Nanobody swaps against a bacterial 8-oxo-dGTP diphosphatase

Target, 8-oxo-dGTP diphosphatase: MIDVAAGVIIHNGKILIARRKVPGFSDEMWEFPGGKIRTGETPEQCLVREIREELDMEVEVIGFIGESIYKYPNRTIRLLAYVVRWLDGEPRLKDHSAVSWVSPDALDKYEFAPADVPIVRLIVESTNILSPKKANN

Starting nanobody, numbered sequentially along the chain: QVQLVESGGGLVRTGGSLRLSCAASGSNFNLVLVKWYRQAPGLQREWIATILFEGLEKYASSVEGRFTGSRENEETVYLYLNNLEPEDTAVYYCEVPAPPSRGSYWGQGTQVTVSS

Predicted complex (target, then binder):
């Protein structure tokens, strides 16, 4: 199982999402920025490092909000999601084909990578059986 | 171990207001994502609100427009209950994510009673 940190970057009531620049995969799948946690690195340190490397953004990790476990054919990923505040820098497209600032209630309109989907649901409240307002659709 | 404490429940007349709070005991635990639930006698617990850091909020349709979340700081989250109706009578709970692989923390609840 590989531990990956993902950042839910919040600014002015919107969340930053990014689309991977990967030929051969779905060109339209979105993700929360982040990456593999290195040996001896905390998830928070990983996020600061990865977001700086991928997006040229300086951030502050605020706290953990959830996890997702997904089995790919060759490995299992545990995605650890954190709320992150944007401090400085301007987003740049290095490893991503696009970035977008999206309101929480619009997140479910985007197609996300499978490991990120449970975090999207956590934010938009799409799956809680305890909610009496969920439709039987 | 972190314990959540809900407070601010009480008895109020129809049309009244209350402010509930959710706070972590033991300090140094940030309430980044707080979910509010309520359970009326004889009914299943229902989700009513999610308060995410920096004012991102989502509400169940039954309370939208009447209930409003806010936070004082990273350790205390409020839920304002306005224009209360007898149907809002319930025990109100908050839930927050625990550290990775530890599930969630829940409070013991605070009673809200709305009289006609």
């Amino acid at each position: 199982m590989i531990d990956v940190a993902a950042g839910v970057i919040i600014h002015n009531g919107k969340i930053l999402i990014a689309r991977r620049k990967v030929p051969g995969f779905s060109d339209e799948m979105w993700e929360f920025p982040g990456g593999k946690i290195r040996t001896g690195e905390t998830p928070e340190q990983c996020l600061v490092r990865e977001i700086r490397e991928e997006l040229d953004m300086e951030v502050e990790v605020i706290g953990f909000i959830g996890e997702s476990i997904y089995k790919y054919p060759n490995r299992t990923i545990r995605l650890l999601a954190y709320v992150v505040r944007w401090l400085d820098g301007e987003p740049r497209l290095k490893d991503h084909s696009a970035v977008s600032w999206v309101s929480p209630d619009a997140l479910d309109k985007y197609e996300f990578a499978p490991a990120d989907v449970p975090i999207v649901r956590l934010i938009v409240e799409s799956t809680n059986i305890l909610s009496p307002k969920k439709a039987n659709n | 171990q972190v314990q959540l404490v809900e407070s601010g429940g009480g008895l109020v007349r129809t049309g009244g207001s209350l402010r509930l709070s959710c706070a972590a005991s033991g300090s140094n635990f940030n309430l980044v994502l707080v979910k509010w639930y309520r359970q009326a006698p004889g009914l299943q617990r229902e989700w009513i609100a999610t308060i995410l850091f920096e004012g991102l909020e989502k509400y169940a349709s039954s309370v939208e427009g009447r209930f409003t979340g806010s936070r004082e700081n990273e350790e205390t989250v409020y839920l304002y209950l306005n224009n209360l109706e007898p149907e809002d009578t319930a025990v109100y709970y908050c839930e927050v994510p625990a550290p990775p692989s530890r599930g969630s923390y829940w409070g013991q609840g605070t009673q809200v009673t709305v009289s006609s």

All structures and binding changes here were computed, and none was checked by measurement.

Mutant 1. The binder received L33->M in CDR1 and A98->G and P99->G in CDR3. L33 had packed against target I65 and L122, while A98 and P99 grazed target F64. Binding was predicted to be stronger than at the start, and all three swaps were kept. M33 held the same partners in a shifted pose. Binder N30 lost its hydrogen bond to the target's I62 backbone, but binder K35 gained one to the L122 backbone and binder K58 formed a salt bridge with D105. No single swap could be credited.

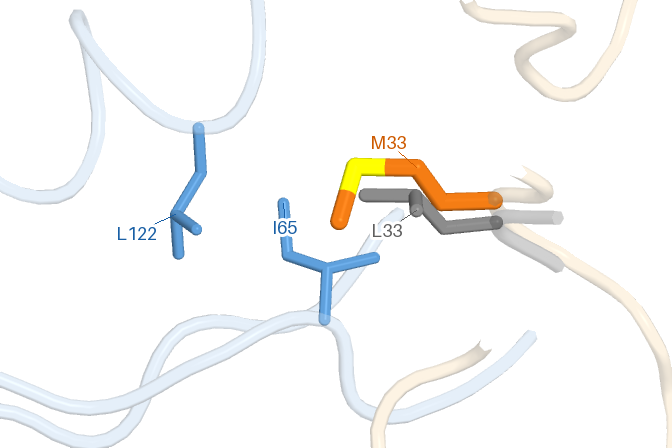
L33->M beside target I65 and L122, with the old side chain gray, the new one orange and target residues blue. Each close-up shows one of several predicted models, with close polar atoms joined by dashes; the discussion ignores those that don't recur across predictions.

Mutant 2. P100->F replaced a CDR3 proline resting on target F64 and L80. The modelled interaction lost much of its strength against the best design so far, and no reliable pose emerged. Phenylalanine is just as much at home on hydrophobic surfaces, so proline's compactness or rigid backbone probably mattered.

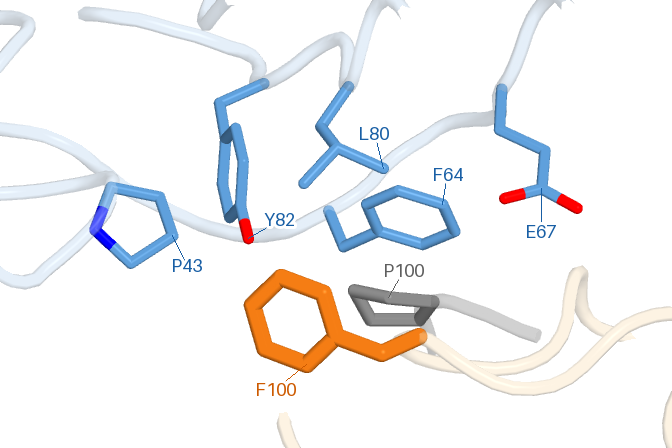
P100->F with target F64, E67, L80 and Y82.

Mutant 3. E54->Y and L56->I in CDR2 came with P100->V. E54 had touched target I10 and formed a salt bridge with R85, L56 had lain against target I10, G13, I15 and P104, and P100 against F64 and L80. Predicted affinity went down sharply, with no dependable pose. Losing the salt bridge or the proline could each have contributed.

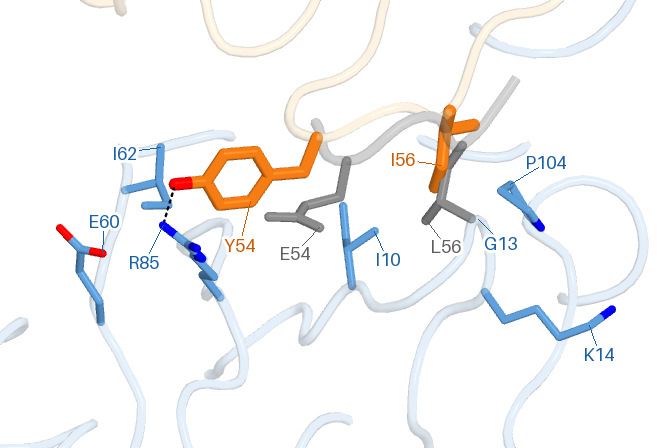
E54->Y and L56->I near target I10, G13, R85 and P104.

Mutant 4. N30->I changed a CDR1 residue that only brushed target I62, E54->R reversed the charge facing target R85, and P100->T replaced the proline on target F64 and L80. The binder was expected to hold on far more loosely and could not be placed with confidence. Repulsion from R85 was plausible but inseparable from the other changes.

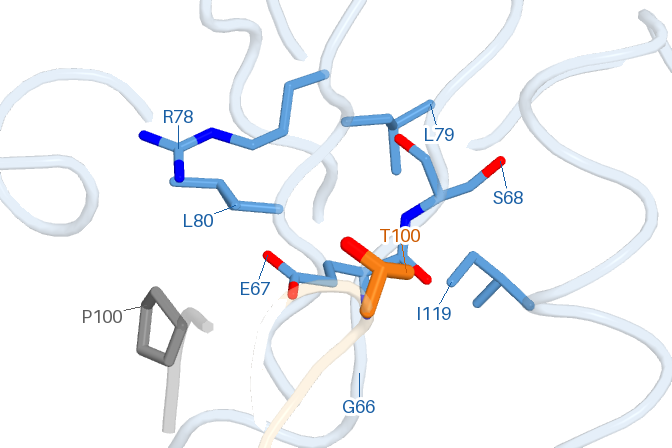
P100->T laid onto the earlier design's pose, near target E67, R78 and L80.

Mutant 5. F53->Y added a hydroxyl to a CDR2 ring that lay against target I62, V83 and R85. The model pointed to stronger binding, and this became the best design so far. In a shifted pose, Y53 still covered I62 and V83 and now hydrogen-bonded to R85. Tyrosine seemed to suit a hydrophobic patch with a polar rim.

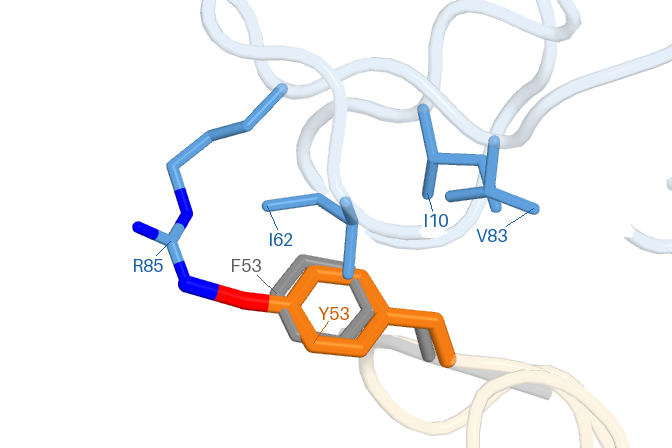
F53->Y with target I10, I62, V83 and R85.

Mutant 6. L52->M altered a CDR2 side chain in contact with target I10. The computed interaction kept about the same strength, and the swap was not adopted. The pose moved and M52 reached target I123 instead, while binder V32 left target I65 and binder L56 left G13. The changes apparently balanced out.

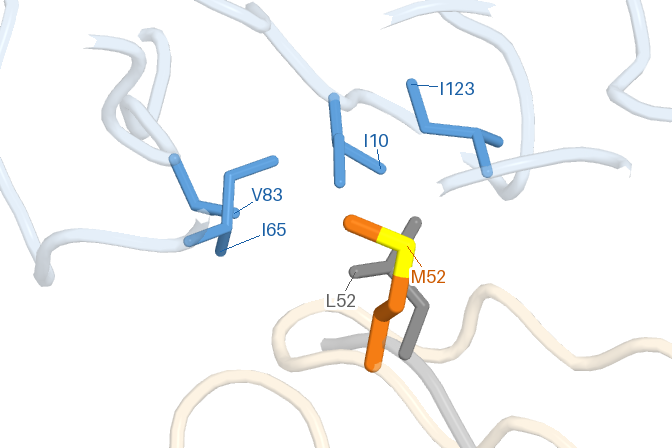
L52->M among target I10, I65, V83 and I123.

Mutant 7. L56->Y put an aromatic ring where leucine had met target I10, G13, I15 and P104. Predicted affinity went up greatly, and the swap was carried forward. Y56 packed against P104 and D105 and hydrogen-bonded to D105. As the pose shifted, binder K35 gained a hydrogen bond to the target's E125 backbone, and the backbone of framework W47 gained one to target N128. A ring on proline with a hydroxyl near aspartate is a favorable pairing, and the reseating probably helped too.

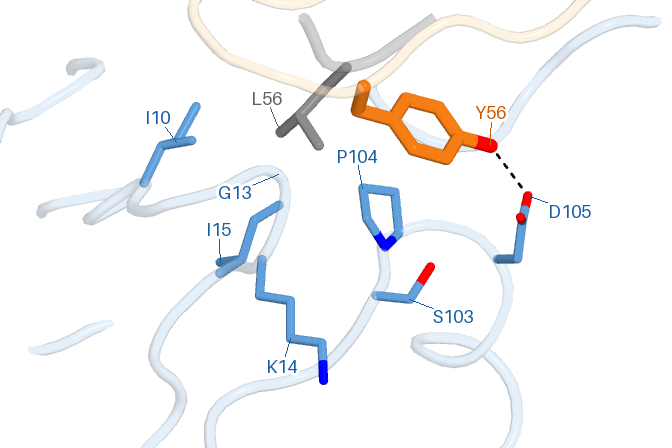
L56->Y near target I10, G13, I15, P104 and D105.

Mutant 8. L52->F, Y53->V and G99->T were combined. L52 had touched target I10, Y53 had covered I62 and V83, and G99 had skimmed F64. The modelled grip was far looser than in the best design so far. F52 reached target I10, I15 and I65, and T99 settled on F64, but V53 kept only I62 and binder P100 lost F64. The added packing, even with salt bridges regained elsewhere, apparently did not make up for the losses.

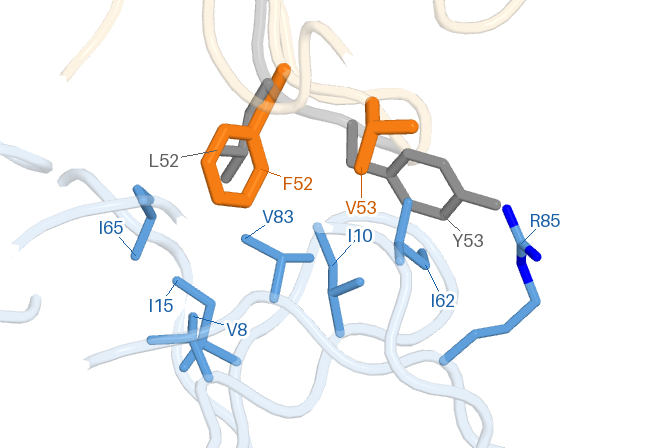
L52->F and Y53->V with target I10, I15, I62, I65 and V83.

Mutant 9. G55->I and G98->F replaced glycines that grazed target G13 and F64, respectively, and Y56->T replaced the tyrosine on target P104 and D105. Much weaker binding was predicted. I55 packed against target I10, I15 and P104, but T56 and F98 made only glancing contact. The pose shifted, and binder K35 and W47 lost their hydrogen bonds to the target. Removing Y56 was a likely contributor, though it was not isolated.

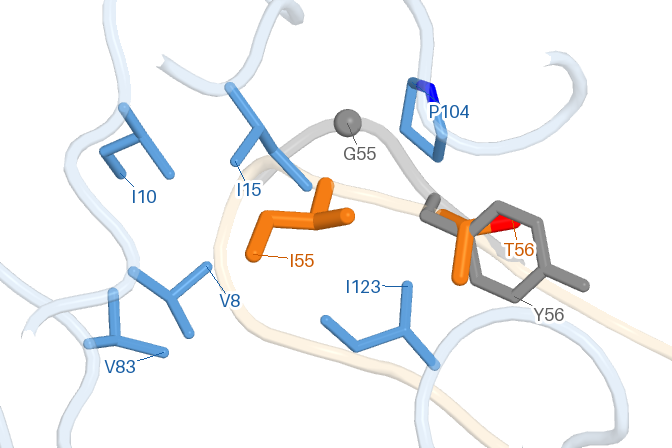
G55->I and Y56->T near target I10, I15, P104 and I123, with the old binder laid onto the new pose.

Mutant 10. The swaps were N30->L, E54->T and G99->I. By now N30 was again hydrogen-bonded to the target's I62 backbone, E54 shared a backbone hydrogen bond with target G13, and G99 lay lightly on F64. The computed interaction weakened greatly, leaving no trustworthy pose. Leucine could not supply asparagine's side-chain hydrogen bond, and the two beta-branched residues may have strained their loops.

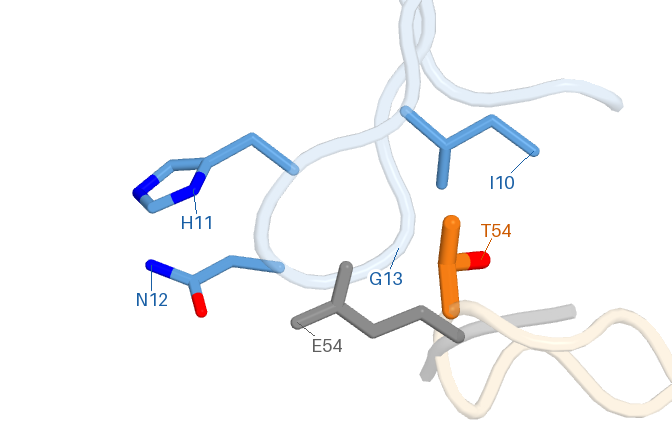
E54->T laid onto the earlier design's pose, beside target I10, N12 and G13.

Mutant 11. L52->I, G98->I and P100->V changed residues that had, in turn, packed on target I10, brushed F64, and rested on F64 and L80. Predicted affinity fell steeply. The binder moved, taking I52 to target P104 and V100 to P118, with I98 just reaching I65. Binder K35 and W47 lost their hydrogen bonds to target L122 and N128. The result was consistent with P100 helping to seat CDR3.

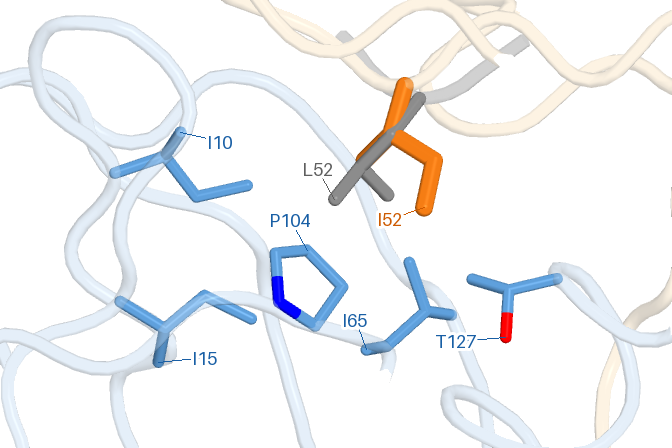
L52->I with target I10, I15, I65 and P104.

Mutant 12. Y53->R exchanged the ring on target I62 and V83 for a positive side chain. The binder was expected to hold on more loosely. In a shifted pose, R53 kept I62 but lost V83 and sat close to target R85, while binder N30 let go of I62. Repulsion between the arginines and poorer hydrophobic cover were the likely causes.

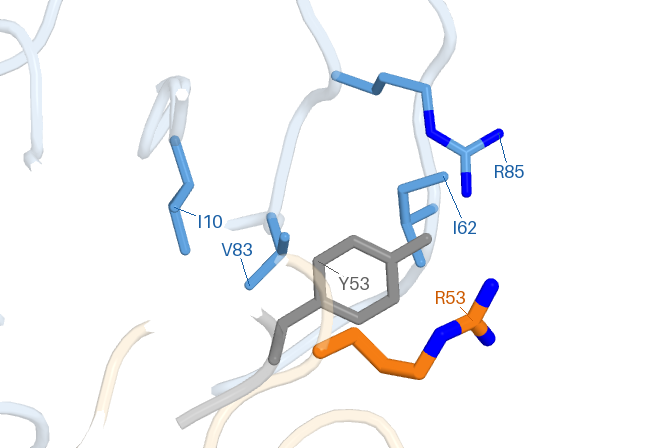
Y53->R with target I10, I62, V83 and R85.

Mutant 13. V32->I added one carbon to a CDR1 residue nestled against target I62, G63, I65 and V83. Binding was predicted to be much weaker. I32 kept all those partners, but binder N30 lost I62 and binder W47 lost its hydrogen bond to target N128. The site may have had no room to spare, although the contacts did not fully explain so large a drop.

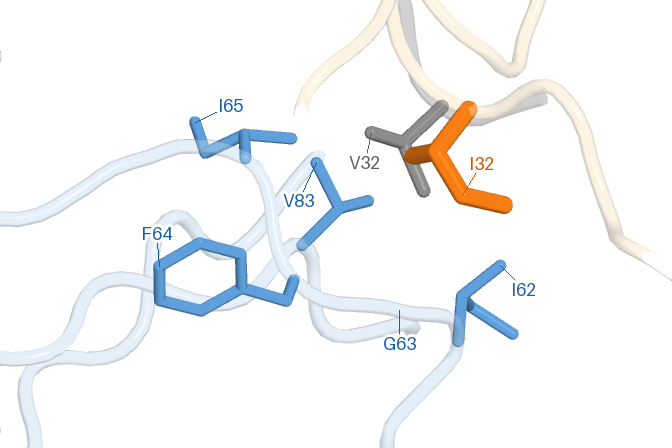
V32->I against target I62, G63, I65 and V83.

Mutant 14. Y56->K placed lysine where tyrosine had packed on target P104 and hydrogen-bonded to D105. The modelled interaction lost a great deal of strength, and no convincing pose was found. Lysine could in principle pair with D105, so the ring's packing probably mattered more than an opposite charge.

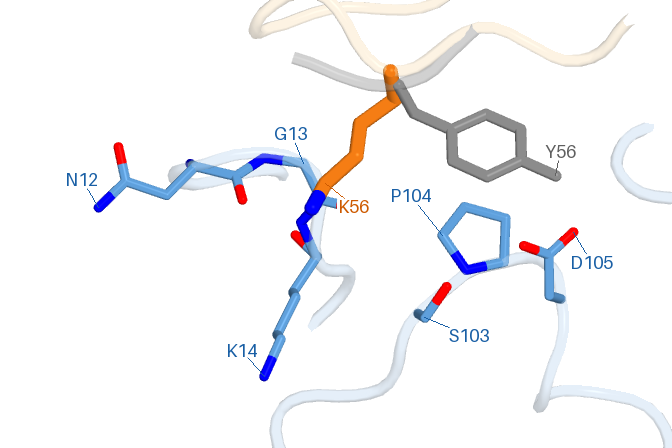
Y56->K laid onto the earlier design's pose, near target G13, P104 and D105.

Mutant 15. M33->T, Y53->D and G99->V altered residues lying on target I65, on I62 and V83, and just beside F64, respectively. Predicted affinity went down heavily, and the pose was uncertain. Shorter, more polar side chains at binder positions 33 and 53 probably covered the hydrophobic surface poorly, though no swap could be singled out.

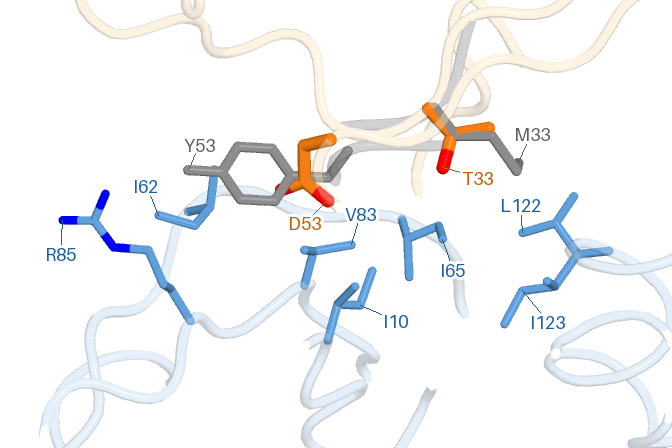
M33->T and Y53->D laid onto the earlier design's pose, near target I62, I65, V83 and R85.

The best design overall was mutant 7, carrying L33->M, F53->Y, L56->Y, A98->G and P99->G. It had a confidently modelled interface and was predicted to bind far better than the start.

Final sequence: QVQLVESGGGLVRTGGSLRLSCAASGSNFNLVMVKWYRQAPGLQREWIATILYEGYEKYASSVEGRFTGSRENEETVYLYLNNLEPEDTAVYYCEVPGGPSRGSYWGQGTQVTVSS

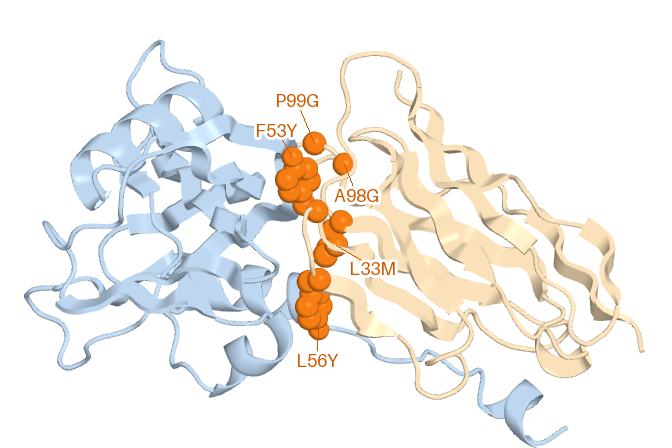
The whole final complex, with the target pale blue, the binder pale orange and side chains that differ from the start as orange spheres.

For this target, the predictions favored close-fitting hydrophobic cover edged by hydrogen bonds. On the binder, that meant valine at 32 and tyrosine at 53 over target I62 and V83, tyrosine at 56 against target P104 and D105, and proline at 100 on target F64 and L80. Binder M33 and P97 covered target I65, and position 52 accepted leucine or methionine. Binder N30, K35, W47, E54 and S101 supplied hydrogen bonds, mostly to the target's backbone, though none was tested alone.

The predictions argued against extra bulk at binder position 32, positive side chains at 53 or 56, and replacing P100. Larger residues at 55, 98 and 99 also fared badly, but only alongside other swaps, so the case for keeping those glycines remained tentative.